Scientist: The target is the sulfur carrier subunit of molybdopterin synthase from Actinomycetota, and the binder is a 68-residue miniprotein.

Target: MPSVTVRIPAVLAQVGDGRTAIPVEAGTVGGALEALFAVLPQLRVHVFDESGGIRPHVALFHEGRTVRGVAGLAGPVAHGDVVTVLQAVSGG

Starting binder: PIVFSDEDLEALREYVRTAKASGSDVDLSFLFGGEHIVSLSDLEEYLDRYKDDPALREVLETMLEVLQ

Predicted starting complex, target first:
Amino acid sequence: MPSVTVRIPAVLAQVGDGRTAIPVEAGTVGGALEALFAVLPQLRVHVFDESGGIRPHVALFHEGRTVRGVAGLAGPVAHGDVVTVLQAVSGG
Amino acid sequence: PIVFSDEDLEALREYVRTAKASGSDVDLSFLFGGEHIVSLSDLEEYLDRYKDDPALREVLETMLEVLQ
Repeated sequence: MPSVTVRIPAVLAQVGDGRTAIPVEAGTVGGALEALFAVLPQLRVHVFDESGGIRPHVALFHEGRTVRGVAGLAGPVAHGDVVTVLQAVSGG
Repeated sequence: PIVFSDEDLEALREYVRTAKASGSDVDLSFLFGGEHIVSLSDLEEYLDRYKDDPALREVLETMLEVLQ
């Protein structure tokens, strides 16, 4: 299994264990997120909605591309890759 | 208002650098709730539209700077 790093914003790190960079082993982008949630299950609700879709103000990036939908999550990862989670809340 | 830590902004810079190097479009739609795709060609319009939102302006200016 490739070793990858999942980076999460500081606000989600506080919901988890304080780390903003979590090393996981996974073969796909979605697998990296599932490996993260296996360790820190409380983070799942902040990334995915109840239907399994990525929340609208959450972005996933991998190798300079936005990860979208089932096809994006199935994308392969390599050793040393970073999967980045960002979260934006638009003001009223 | 949107608030990004310094670490978040650096991650966003790295995303844009990598997208530029690979010729990929930059997708900023998450800043706007995913309602529509915001392309790099739209950045000048968005900078003008949101010039009074300091956090959003900083993000957009950072993206434009990286793309030069």

Where is the site?

Colleague: It spans target strands carrying A59, F61, T84 and L86, and loops carrying H57, E63, G64, R68 and A88. All structures and outcomes here are computed, with no measurements behind them.

Scientist: The first trial changes the binder's Y to F at position 15 and G to M at position 33. Y15, in helix 1, touches target F61, G64 and R65 and hydrogen-bonds to T66; loop residue G33 grazes target P56 and H57. Might this bind more poorly?

Colleague: Yes, far poorer binding is expected, with no reliable pose. Losing the tyrosine hydroxyl may matter, as may losing glycine's flexibility.

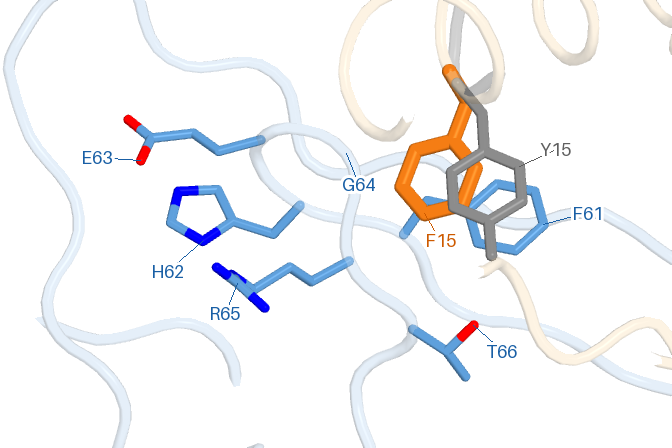
Y to F at position 15, overlaid on the earlier pose near target F61 and T66, with the old side chain gray, the new orange and the target blue. Throughout, dashed lines are the polar contacts of just the one model drawn; the text follows the consensus of the predictions, so the two can differ.

Scientist: What do Y to L at position 15 and F to H at position 30 do to affinity? Loop residue F30 rests against target H57, A59, L86 and A88.

Colleague: They lower predicted affinity sharply, leaving the binder's placement uncertain. Leucine lacks the ring and hydroxyl, and polar histidine may suit that largely nonpolar patch poorly.

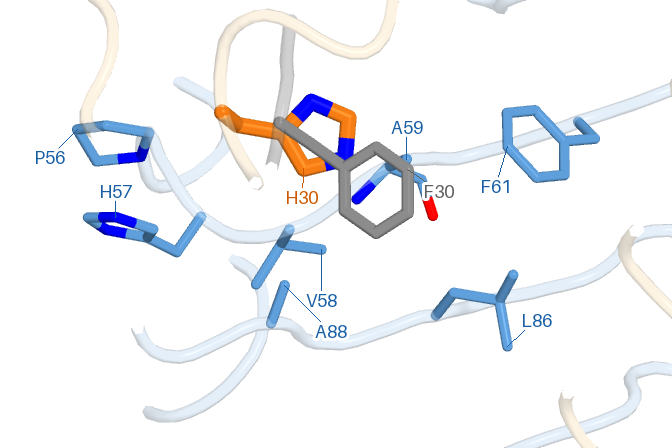
F to H at position 30, overlaid near target H57, A59 and L86.

Scientist: What is your estimate for E to K at position 14 with T to N at position 18? Both are in helix 1, where E14 has no lasting contact and T18 touches target E63 and G64.

Colleague: Binding strengthens, by this estimate, so this becomes the reference, the best design so far, on which we build. K14 meets target G64, N18 hydrogen-bonds to that glycine's backbone, and binder A11 reaches target T84. The hydrogen bond may help, as may positive charge near target E63.

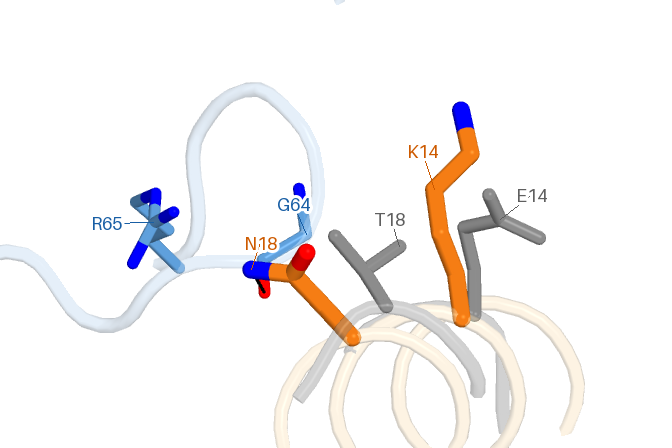
E to K at position 14 and T to N at position 18, near target G64 and R65.

Scientist: I only have budget for improvements. Does F to L at position 30 with F to R at position 32 qualify? F30 covers the patch around target A59, while F32 brushes target H57.

Colleague: It doesn't; predicted binding falls steeply, and no dependable pose emerges. Removing two rings and adding a charge may undermine the loop's packing.

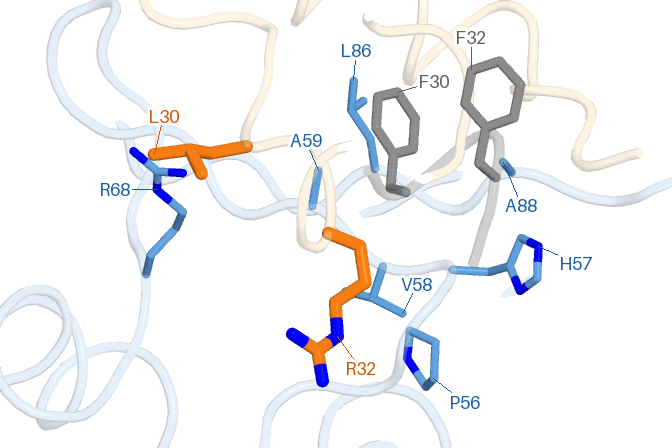
F to L at position 30 and F to R at position 32, overlaid near target H57 and A59.

Scientist: Is A to L at position 11 with D to N at position 27 likely to be harmful? A11 touches target T84, and loop residue D27 forms a salt bridge with target R68.

Colleague: Yes, it is predicted to be very harmful. L11 reaches target F61, T84 and L86, but neutral N27 loses the bridge, and binder L12, Y15 and F30 all lose some packing. Crowding by leucine or the missing charge could be responsible.

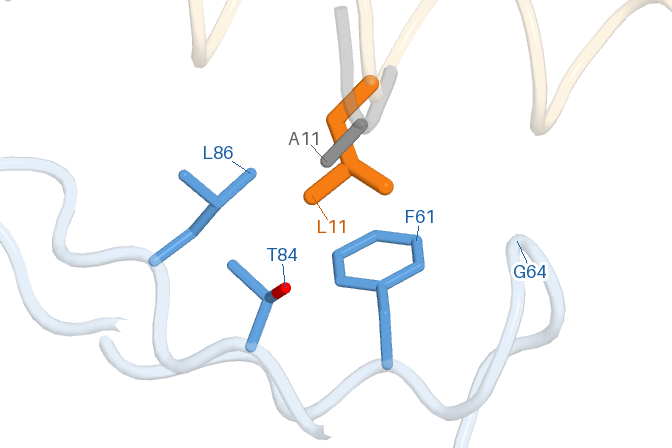
A to L at position 11, near target F61, T84 and L86.

Scientist: Is binding better with just A to V at position 11, that same alanine against target T84?

Colleague: Yes, better in the prediction, and this becomes the reference. V11 keeps target T84 and adds F61, probably filling nonpolar space that alanine leaves empty.

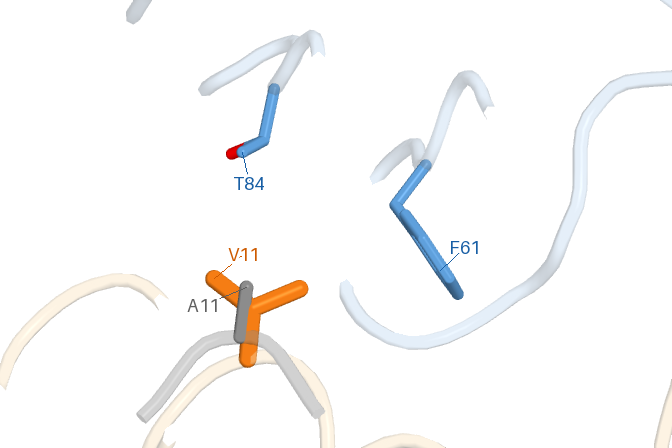
A to V at position 11, near target F61 and T84.

Scientist: Might D to S at position 8 with F to W at position 30 weaken binding? D8, in helix 1, touches target L86; F30 touches target H57, V58, A59 and A88.

Colleague: Yes, much weaker binding is expected. S8 only grazes target L86, while W30 trades target V58 for L86 and Q87. Serine may be too short, but this trial cannot separate the mutations.

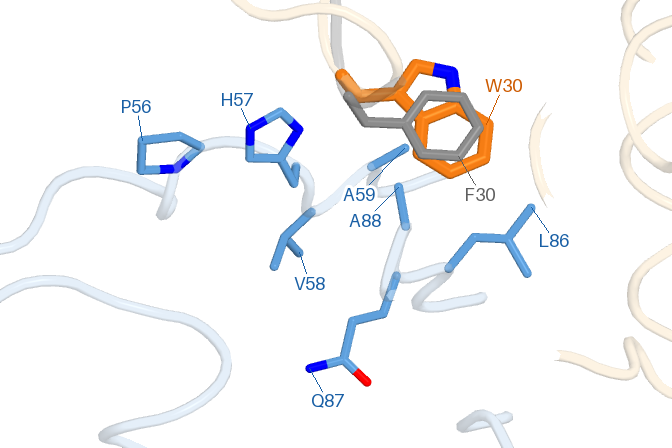
F to W at position 30, near target H57, L86 and Q87.

Scientist: How do K to R at position 14 and T to E at position 62 affect affinity? K14 now touches target G64 and forms a salt bridge with target E63; T62, in helix 3, has no stable contact.

Colleague: Predicted affinity drops greatly. R14 keeps the same partners and binder E62 gains none, so the contacts don't explain it.

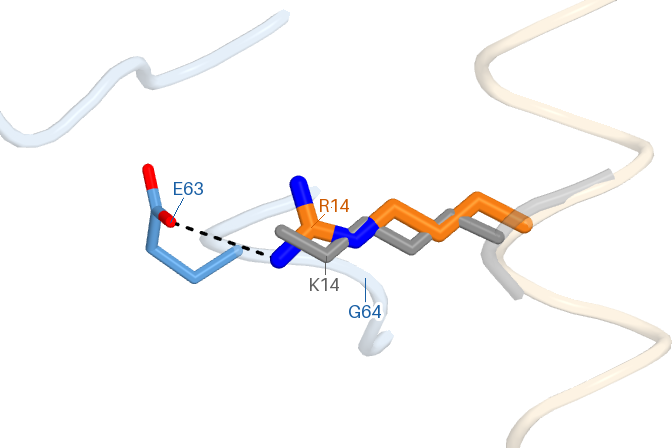
K to R at position 14, near target E63 and G64.

Scientist: Would you estimate that F to K at position 4 with F to A at position 30 strengthens, weakens or preserves binding? Loop residue F4 skims target Q87, and F30 lies over target A59 and its neighbours.

Colleague: Weakens it severely, by this estimate, with no trustworthy pose. Alanine probably leaves that patch uncovered, though lysine may contribute.

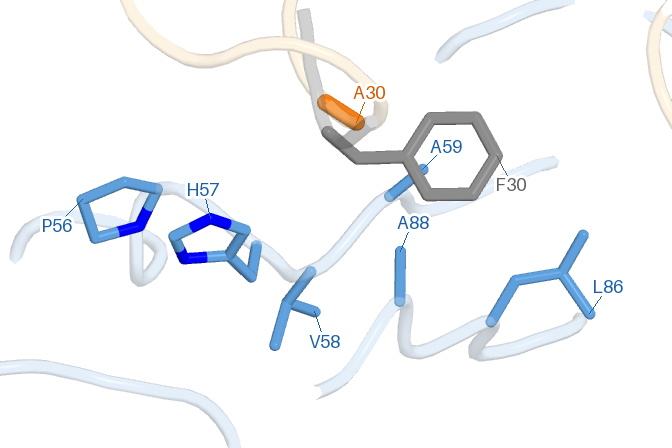
F to A at position 30, overlaid near target H57, A59 and A88.

Scientist: Does F to L at position 30 alone, on that same patch, earn a place in my budget?

Colleague: It doesn't; computed binding is far worse. Yet L30 touches target V58, A59 and L86 through A88, its backbone hydrogen-bonds to target H57, and binder E35 reaches target R68. This isolated mutation suggests that a broad aromatic face matters more than added contacts.

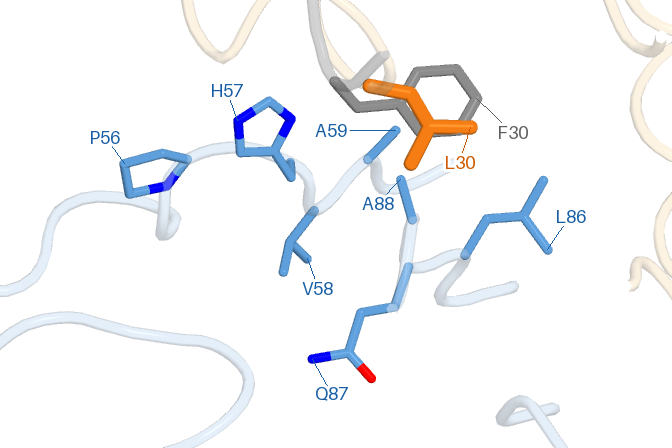
F to L at position 30, near target H57, A59 and L86.

Scientist: Is harm likely from Y to F at position 15 with D to H at position 27? Y15 lies against target F61 and T66, and D27 pairs with target R68.

Colleague: Yes, serious harm is predicted, and the pose is unresolved. The lost hydroxyl, the lost negative charge or both could account for it.

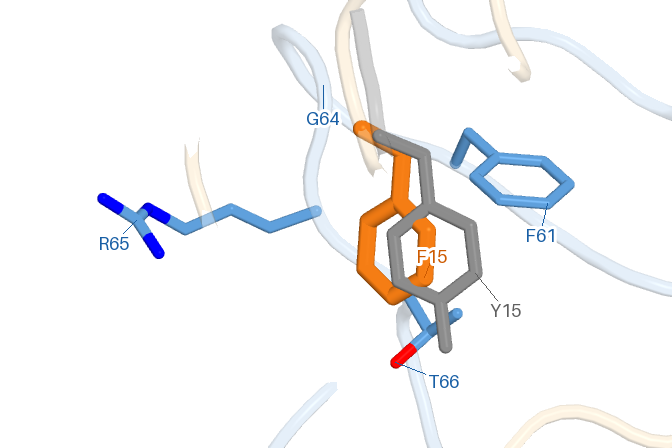
Y to F at position 15, overlaid near target F61 and T66.

Scientist: Does binding improve with F to W at position 30 and F to L at position 32? F30 contacts target H57 through A59 and A88; F32 only brushes target H57.

Colleague: Yes, modelled binding improves, making this the reference. W30 covers target A59, L86, Q87 and A88, and its backbone hydrogen-bonds to target H57; L32 has no persistent contact. The larger ring plausibly helps, though neither mutation is isolated. Tryptophan's earlier setback may therefore reflect serine at position 8, or a need for leucine at 32.

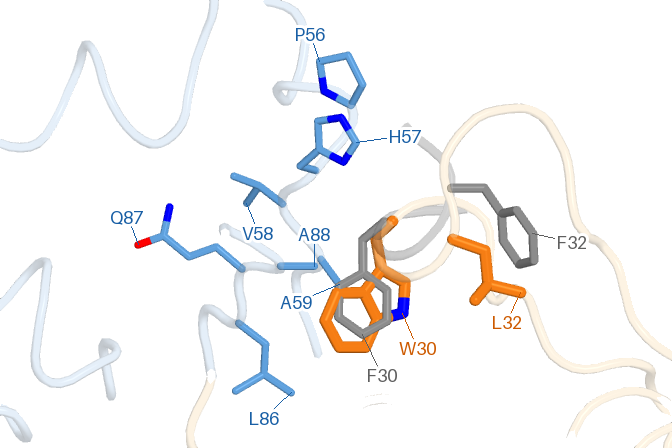
F to W at position 30 and F to L at position 32, near target H57, L86 and Q87.

Scientist: What happens to affinity with K to N at position 14 and S to V at position 29? K14 bridges to target E63, and loop residue S29 grazes target P56.

Colleague: It is predicted to fall. V29 still grazes target P56, and N14 only skims target E63 and G64, although binder N18 gains packing there. The lost salt bridge is the likeliest cause.

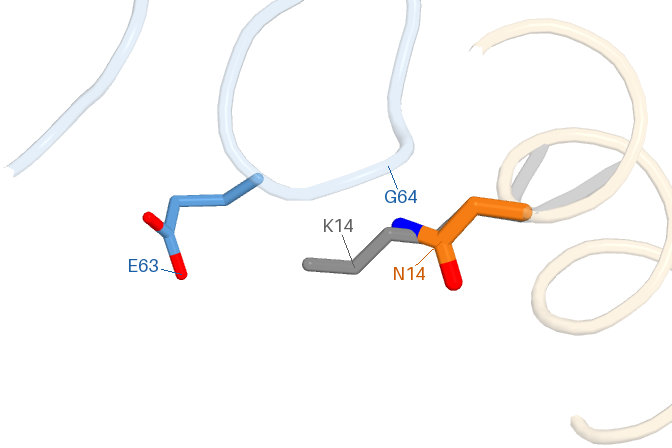
K to N at position 14, near target E63 and G64.

Scientist: What is your best estimate for L to K at position 12 with D to Y at position 27? L12, in helix 1, sits against target F61 and L86; D27 pairs with target R68.

Colleague: Far weaker predicted binding, without a credible pose. Putting charge on a hydrophobic surface and removing a salt bridge could each be costly.

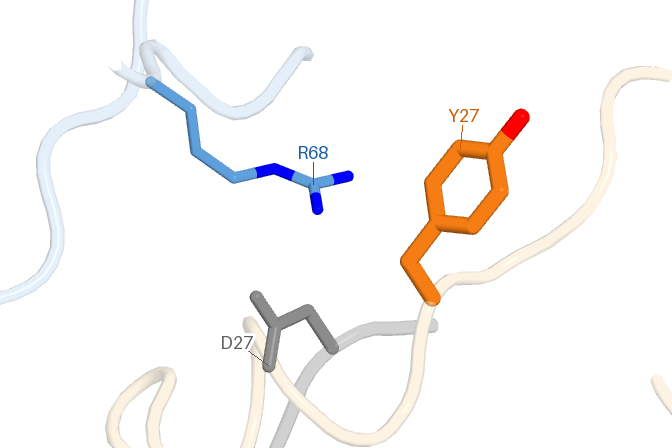
D to Y at position 27, overlaid near target R68.

Scientist: Does D to A at position 42 with E to K at position 58 qualify for my budget? They sit in helices 2 and 3, without steady target contacts.

Colleague: It doesn't; predicted binding is about flat, so the reference stays. Neither new residue engages the target, which probably explains it.

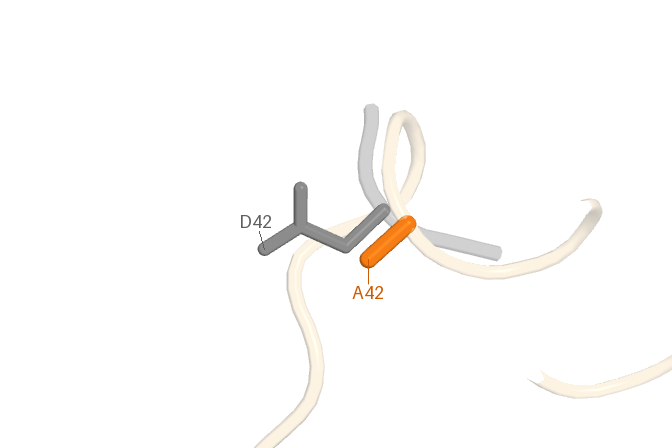
D to A at position 42, with no target residue close enough to draw.

Scientist: Is F to M at position 4 with E to D at position 7 likely to hurt? F4 skims target Q87; E7, in helix 1, touches target R7.

Colleague: Yes, binding is expected to worsen. M4 grazes target L86, D7 gains a salt bridge with target R7, and binder D27 adds packing against target R68. These contacts leave the decline unexplained.

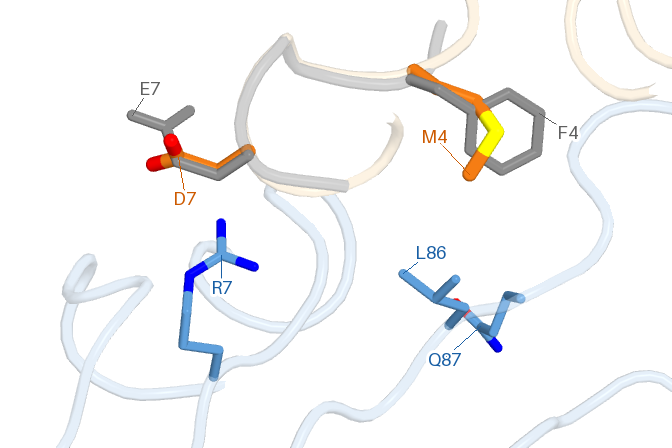
F to M at position 4 and E to D at position 7, near target R7, L86 and Q87.

Scientist: Would E to K at position 7 with D to I at position 27 be harmful? Those acids meet target R7 and R68, respectively.

Colleague: Yes, very harmful in the prediction, with no settled pose. Lysine may repel target R7, and isoleucine cannot form the bridge to target R68.

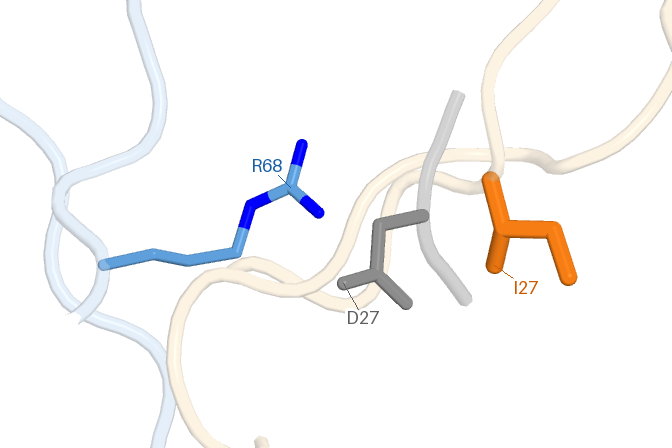
D to I at position 27, overlaid near target R68.

Scientist: Which design is best overall?

Colleague: The one combining A to V at position 11, E to K at 14, T to N at 18, F to W at 30 and F to L at 32. It is predicted to bind far better than the start, with a confidently modelled interface.

Final binder: PIVFSDEDLEVLRKYVRNAKASGSDVDLSWLLGGEHIVSLSDLEEYLDRYKDDPALREVLETMLEVLQ

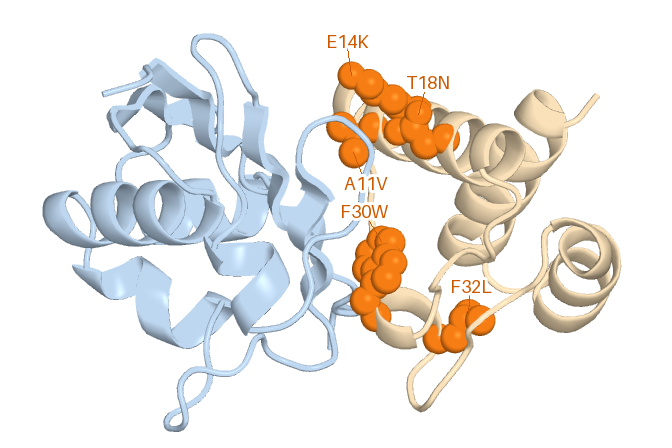
The final complex, with the target pale blue, the binder pale orange and side chains changed from the start as orange spheres.

Scientist: So what does this target want from a binder?

Colleague: Along helix 1, the predictions favor nonpolar V11 and L12 and aromatic Y15 around target F61. Beside them, K14 pairs with target E63 and N18 hydrogen-bonds to target G64. In the loop, they favor a large aromatic at position 30, over target A59 and A88. Acids border this core: binder E7 and D8 face target R7, and D27 faces target R68.

They argue most directly against leucine at position 30. Every variant replacing binder E7, D8, L12, K14, Y15 or D27 also has poorer predicted binding, even with conservative swaps, though those mutations all come in pairs, so individual blame remains uncertain.